Interviewer: What is the target?

Designer: A GFA family protein from an unclassified Mesorhizobium, possibly just one domain of it.

Interviewer: The target sequence is MTGAERSGGCLCGNIRYRVTSQPRVHYCHCDMCRRATGSAFAVLGWVPSASLWWLKDKPFHRRSSPIAQRGFCRDCGSPITLAYDASPSEIALHVGTFDDPSDLTPHYNYGSGQRLGWICCGIDLPHHDTEERW

The starting minibinder is GVEKMEKVIKKVSLEEFKKILKESLEESIKEVPSKDDYSLSYGGFYNEYLGEYDPYILIKSKNGNSKLISQIYNKKEEILTIYILEKQ

The predicted pose of the binder on its target:
């Protein structure tokens, strides 16, 4: 669909982005995603790095583990990205930062071993628990 | 990442912004010499949350080079920021 361009940004508007491909979307229940967002879980959309365009400010990136960096807005704190060193060709965007996330439906769960038991969304979706080290 | 970025900031009225946007699209269409060699897409709408229009023009060559023209117009401040971004 040629109209697949999507936009998003942080709470304050100082970070704006466009992506030109359809994100691959999943729930993330891992402890690091919970701490990075302050939420009981995260929802991440992975896109090719080449399809992601930064307009205004870029996120400030910090190393969050031996294998990962996370980007956020320095001005308002919004978490924006997750990137793995081993996969430089793709980057994750927090789905809540898209302007219209209504069709960014998660297709699987990641980190299910750390899932909080009172969370019922996504319960019927597949689980992809890899041995990734964070 | 982005290999090249140009940024221009102007204070303009909404009517001036609409004229600049129309001219930018017309020039971009003229600069695409063959639809077999290039693709052009455009879009963007008013973002009520930010009070901003955010139209864009994306030109991709078959050689893999791409150019994004983004024109963010803040309606309240009457400020237009034009980004011209290129990637390979």

Where do they meet?

Designer: Mainly along target strands bearing Arg16, Arg18 and Trp53, and loops bearing Glu5, Leu55 and Lys56. All structures and binding effects here are computed from modelled interfaces, with nothing measured.

Interviewer: The first round changes the binder's tyrosine 83 to phenylalanine and lysine 87 to arginine. Does that strengthen or weaken the complex?

Designer: It is predicted to weaken it, and the pose is uncertain. Originally, Tyr83 rests on target Leu55 and Lys56, while Lys87 lies against target Trp53 and hydrogen-bonds to the backbone of Ala50 and Leu52.

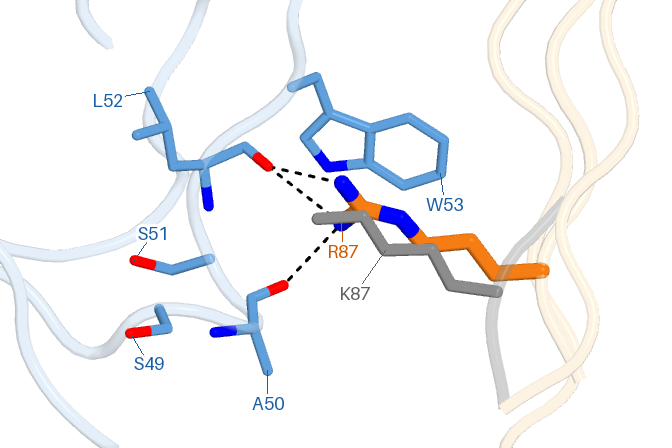
Lysine 87 to arginine near target Ala50, Leu52 and Trp53, with the old side chain gray, the new orange and the target blue. The close-ups each come from a single predicted structure, whose polar contacts are dashed; the text goes by what most predictions agree on, which may be fewer bonds.

Interviewer: Are valine 8 to isoleucine, serine 70 to aspartate and leucine 85 to phenylalanine expected to increase affinity?

Designer: No; a large decrease is expected, with no reliable pose. Val8 has no steady contact, Ser70 hydrogen-bonds to target Arg18, and Leu85 touches target Trp53. Which replacement hurts is unclear.

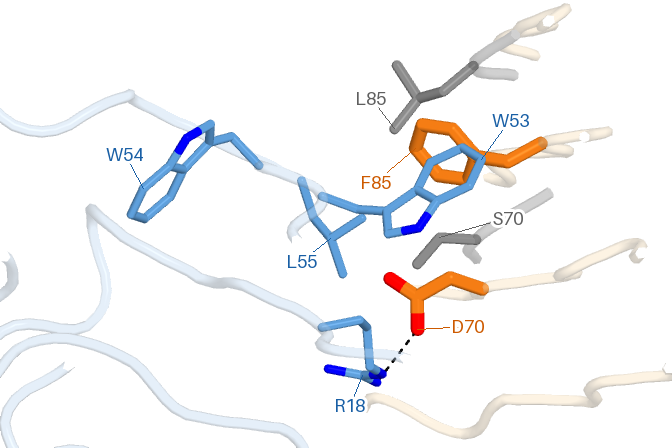
Serine 70 to aspartate and leucine 85 to phenylalanine near target Arg18 and Trp53.

Interviewer: Do leucine 58 to tyrosine, serine 66 to arginine and leucine 68 to arginine make association less stable?

Designer: Yes, much less in the model, which cannot place the binder confidently. Leu58 meets target Thr20, and the other two meet target Trp53, where long, charged replacements may fit poorly.

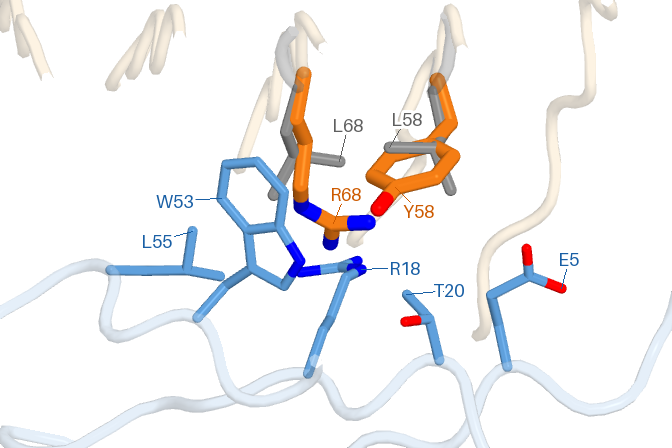
Leucine 68 to arginine and leucine 58 to tyrosine, overlaid on the earlier pose near target Thr20 and Trp53.

Interviewer: Do tyrosine 56 to phenylalanine, lysine 67 to arginine and leucine 68 to valine strengthen the complex?

Designer: They weaken it greatly in the prediction, leaving the pose unresolved. Phenylalanine cannot make Tyr56's side-chain hydrogen bond to target Glu5, and valine may fall short of target Trp53, which Lys67 only grazes.

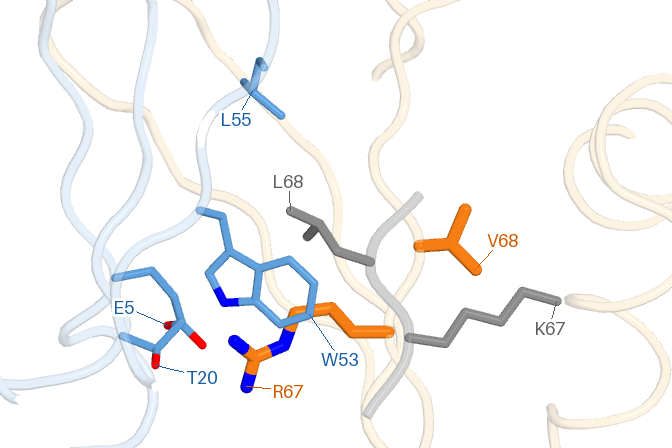
Lysine 67 to arginine and leucine 68 to valine, overlaid on the earlier pose near target Trp53.

Interviewer: Should tyrosine 56 to glutamine, leucine 68 to tyrosine and leucine 85 to tryptophan raise affinity?

Designer: No; a steep drop is expected, without a dependable pose. Glutamine removes a ring resting on target Glu5 and Arg18, and the new aromatics might crowd target Trp53.

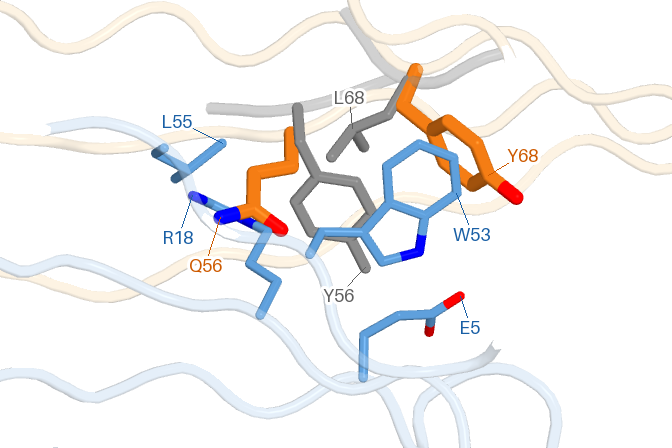
Tyrosine 56 to glutamine and leucine 68 to tyrosine, overlaid on the earlier pose near target Glu5, Arg18 and Trp53.

Interviewer: Do tyrosine 42 to phenylalanine and tyrosine 83 to phenylalanine destabilize the association?

Designer: Yes, as modelled, and the placement is doubtful. Only Tyr83 has steady target contacts, so suspicion falls there, though the effect isn't isolated.

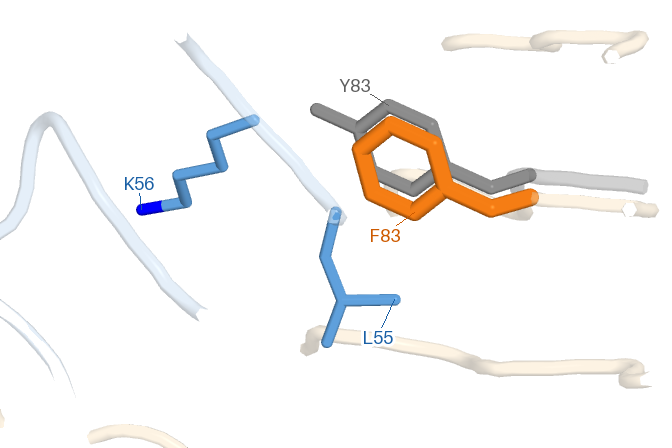
Tyrosine 83 to phenylalanine beside target Leu55 and Lys56.

Interviewer: Do serine 70 to aspartate, leucine 85 to glutamine and lysine 87 to arginine strengthen or weaken the complex?

Designer: They are predicted to strengthen it, and this becomes the incumbent. Asp70 turns a hydrogen bond with target Arg18 into a salt bridge. Gln85 still touches target Trp53, and its amide adds a hydrogen bond to the Trp54 backbone. Arg87 keeps lysine's contacts. Two of these replacements appear in earlier losing rounds, so the combination evidently matters.

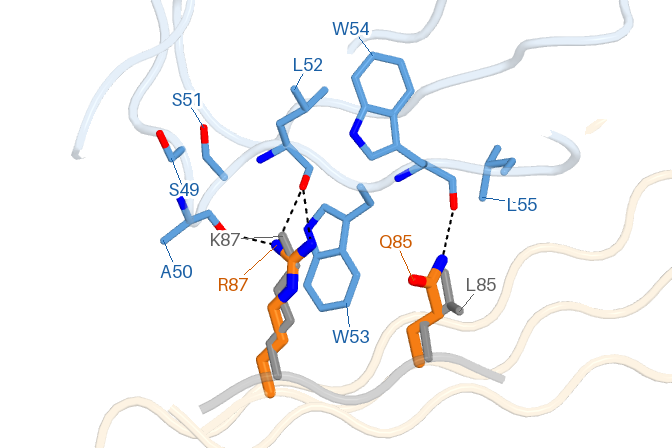
Lysine 87 to arginine and leucine 85 to glutamine along target Ala50 to Leu55.

Interviewer: Are phenylalanine 45 to histidine, tyrosine 56 to phenylalanine and glutamate 86 to aspartate expected to improve on that affinity?

Designer: No; a large decrease is expected. His45 stays against target Asp99, and Asp86 loses only a glancing contact with target Trp53. Phe56 keeps its packing but loses the hydrogen bond to target Glu5, the likeliest cause.

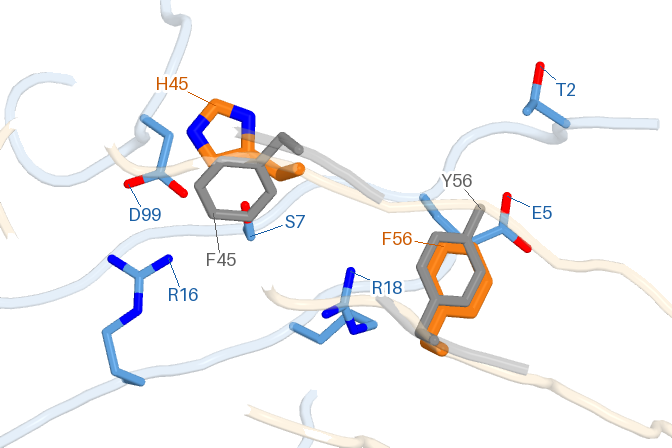
Tyrosine 56 to phenylalanine and phenylalanine 45 to histidine near target Glu5, Arg18 and Asp99.

Interviewer: Do tyrosine 42 to lysine and aspartate 54 to asparagine make association less stable?

Designer: No, it is modelled as more stable, and both carry forward. Position 42 loses a faint contact with target Met1. Asn54 trades a salt bridge and backbone hydrogen bond with target Arg18 for a hydrogen bond to Arg16. The binder's Asp70 and Ile72 now pack against Arg18 and Arg16 respectively, though some loop contacts disappear. Perhaps one acid beside Arg18 is enough.

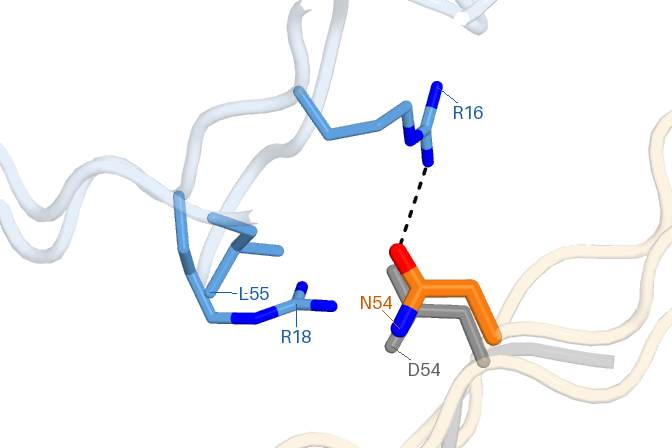
Aspartate 54 to asparagine beside target Arg16 and Arg18.

Interviewer: Do glutamate 48 to aspartate, asparagine 54 to aspartate and tyrosine 83 to phenylalanine strengthen or weaken the complex?

Designer: They weaken it sharply in the prediction. Position 48 makes no steady contact either way, and Phe83 keeps tyrosine's partners. Asp54 forms salt bridges with target Arg16 and Arg18, while Asp70 loses its packing on Arg18. The contacts don't explain so large a loss.

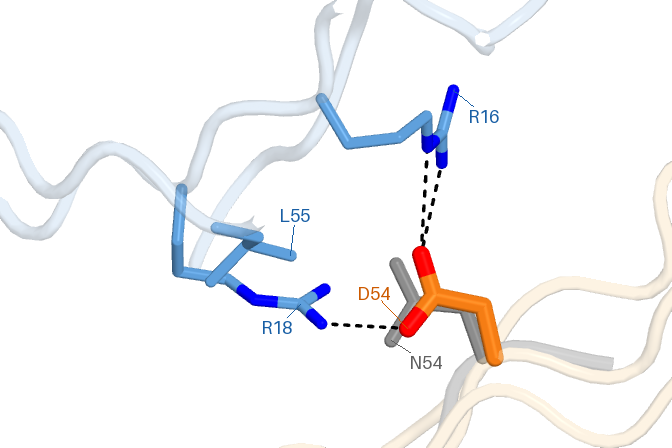
Asparagine 54 to aspartate beside target Arg16 and Arg18.

Interviewer: Should tyrosine 38 to leucine, serine 66 to lysine and tyrosine 83 to phenylalanine increase affinity?

Designer: No; a major decrease is expected, with the pose in doubt. Tyr38 has no steady target contact. Lysine may be too long beside target Trp53, and position 83 again loses its hydroxyl.

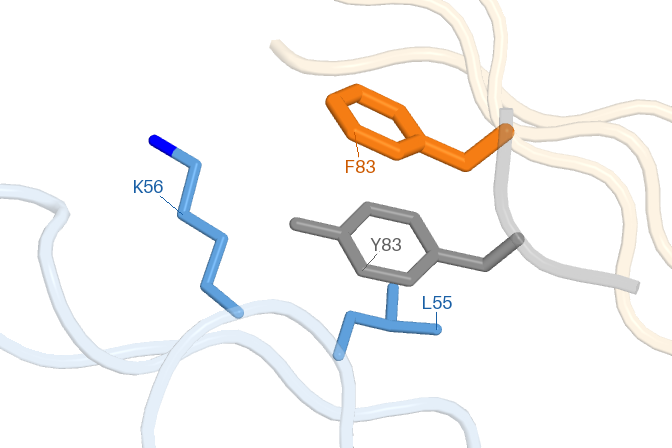
Tyrosine 83 to phenylalanine, overlaid on the earlier pose beside target Leu55 and Lys56.

Interviewer: Do lysine 42 to tyrosine, aspartate 70 to tyrosine and arginine 87 to valine make association less stable?

Designer: Yes, far less by prediction, and no convincing pose emerges. Tyr70 cannot form the salt bridge to target Arg18, nor can valine's side chain hydrogen-bond to the backbone of target Ala50 and Leu52.

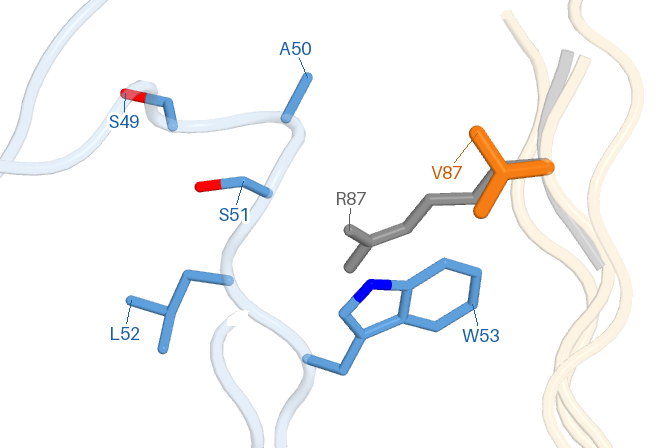
Arginine 87 to valine, overlaid on the earlier pose near target Ala50, Leu52 and Trp53.

Interviewer: Do tyrosine 56 to aspartate and tyrosine 83 to tryptophan strengthen or weaken the complex?

Designer: The model has them weakening it badly, with uncertain geometry. Aspartate replaces a ring with a negative charge that could repel target Glu5, and tryptophan may be too bulky against target Leu55 and Lys56.

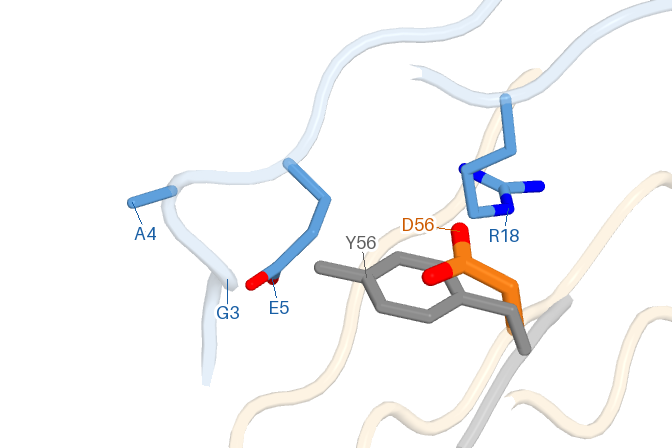
Tyrosine 56 to aspartate, overlaid on the earlier pose near target Glu5 and Arg18.

Interviewer: Are lysine 42 to phenylalanine, phenylalanine 45 to isoleucine and arginine 87 to lysine expected to increase affinity?

Designer: No; essentially no change is expected, so the incumbent stays. Position 42 still lacks steady contacts, Ile45 still meets target Asp99, and Lys87 reproduces arginine's interactions, suggesting either base serves.

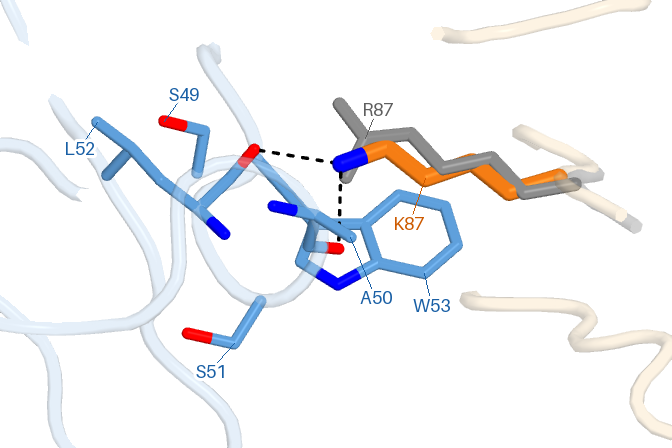
Arginine 87 to lysine near target Ala50, Leu52 and Trp53.

Interviewer: Do serine 39 to threonine, phenylalanine 45 to threonine and threonine 81 to glutamate destabilize the association?

Designer: No, its computed stability rises, and all three join the incumbent. Position 39 has no steady contact before or after. Thr45 keeps touching target Asp99 and adds a hydrogen bond that phenylalanine cannot offer. Glu81 forms a salt bridge with target Lys56, where threonine had no steady partner. Either could contribute.

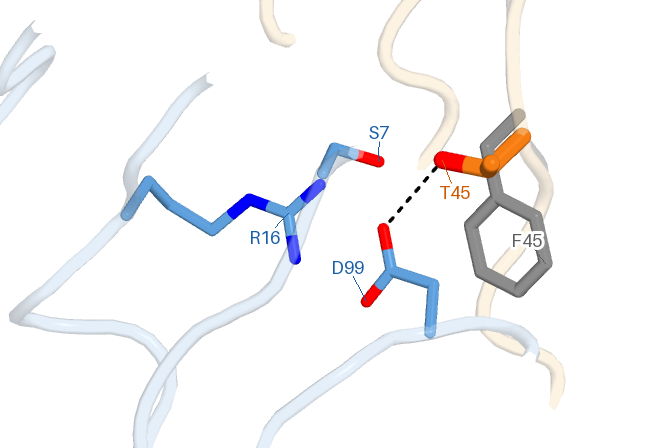
Phenylalanine 45 to threonine near target Ser7, Arg16 and Asp99.

Interviewer: Do tyrosine 56 to aspartate, leucine 68 to isoleucine and arginine 87 to lysine strengthen or weaken the complex?

Designer: They are predicted to weaken it greatly, with no trustworthy pose. The incumbent's Tyr56 hydrogen-bonds to both the side chain and backbone of target Glu5, and Leu68 touches target Arg18 and Trp53. Lys87 has been tolerated, so I suspect the other two.

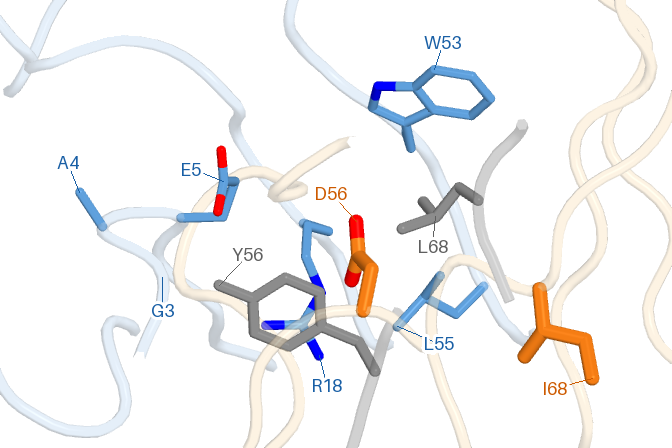
Tyrosine 56 to aspartate and leucine 68 to isoleucine, overlaid on the earlier pose near target Glu5, Arg18 and Trp53.

Interviewer: Should tyrosine 56 to aspartate, leucine 68 to methionine and arginine 87 to methionine raise affinity?

Designer: No; a large decrease is expected, and the pose is unsettled. An acid again replaces the ring by target Glu5, Met68 may pack differently against target Trp53, and Met87 lacks arginine's hydrogen-bond donors.

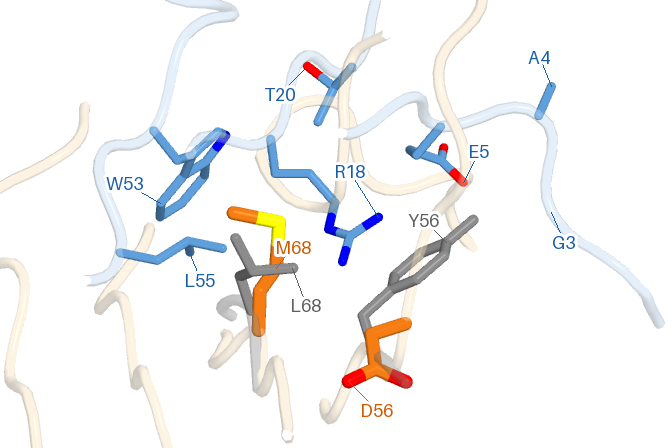
Tyrosine 56 to aspartate and leucine 68 to methionine, overlaid on the earlier pose near target Glu5, Arg18 and Trp53.

Interviewer: Which design is best overall?

Designer: The one from round fifteen, with a confidently modelled interface and predicted binding far better than the start: GVEKMEKVIKKVSLEEFKKILKESLEESIKEVPSKDDYTLSKGGTYNEYLGEYNPYILIKSKNGNSKLIDQIYNKKEEILEIYIQERQ

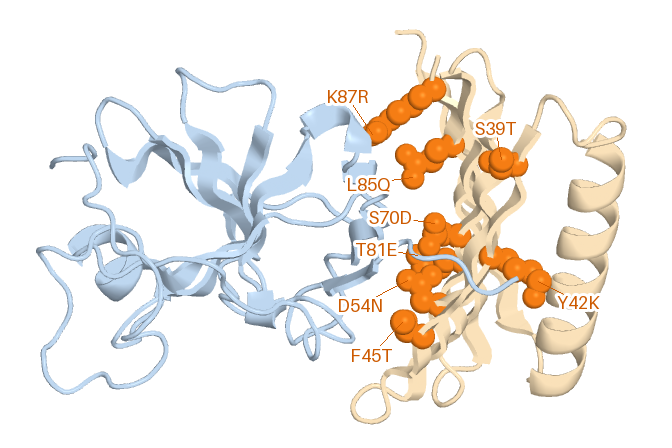
The final complex, with the target pale blue, the binder pale orange and changed side chains as orange spheres.

Interviewer: What does this target want from a binder?

Designer: The predictions favor keeping Tyr56 against target Glu5 and Arg18, Leu68 against Arg18 and Trp53, and Tyr83 against Leu55 and Lys56. Every variant altering one of them fares worse, though always alongside other replacements.

Around these, they favor matched polar partners: Asp70 for target Arg18, neutral Asn54 for Arg16, Glu81 for Lys56 and Thr45 for Asp99. The target backbone around Trp53 suits Gln85 and arginine or lysine at 87.

They argue against an acid at binder position 56, long basic side chains at 66 or 68, aromatics at 68 or 85, and nonpolar side chains at 87.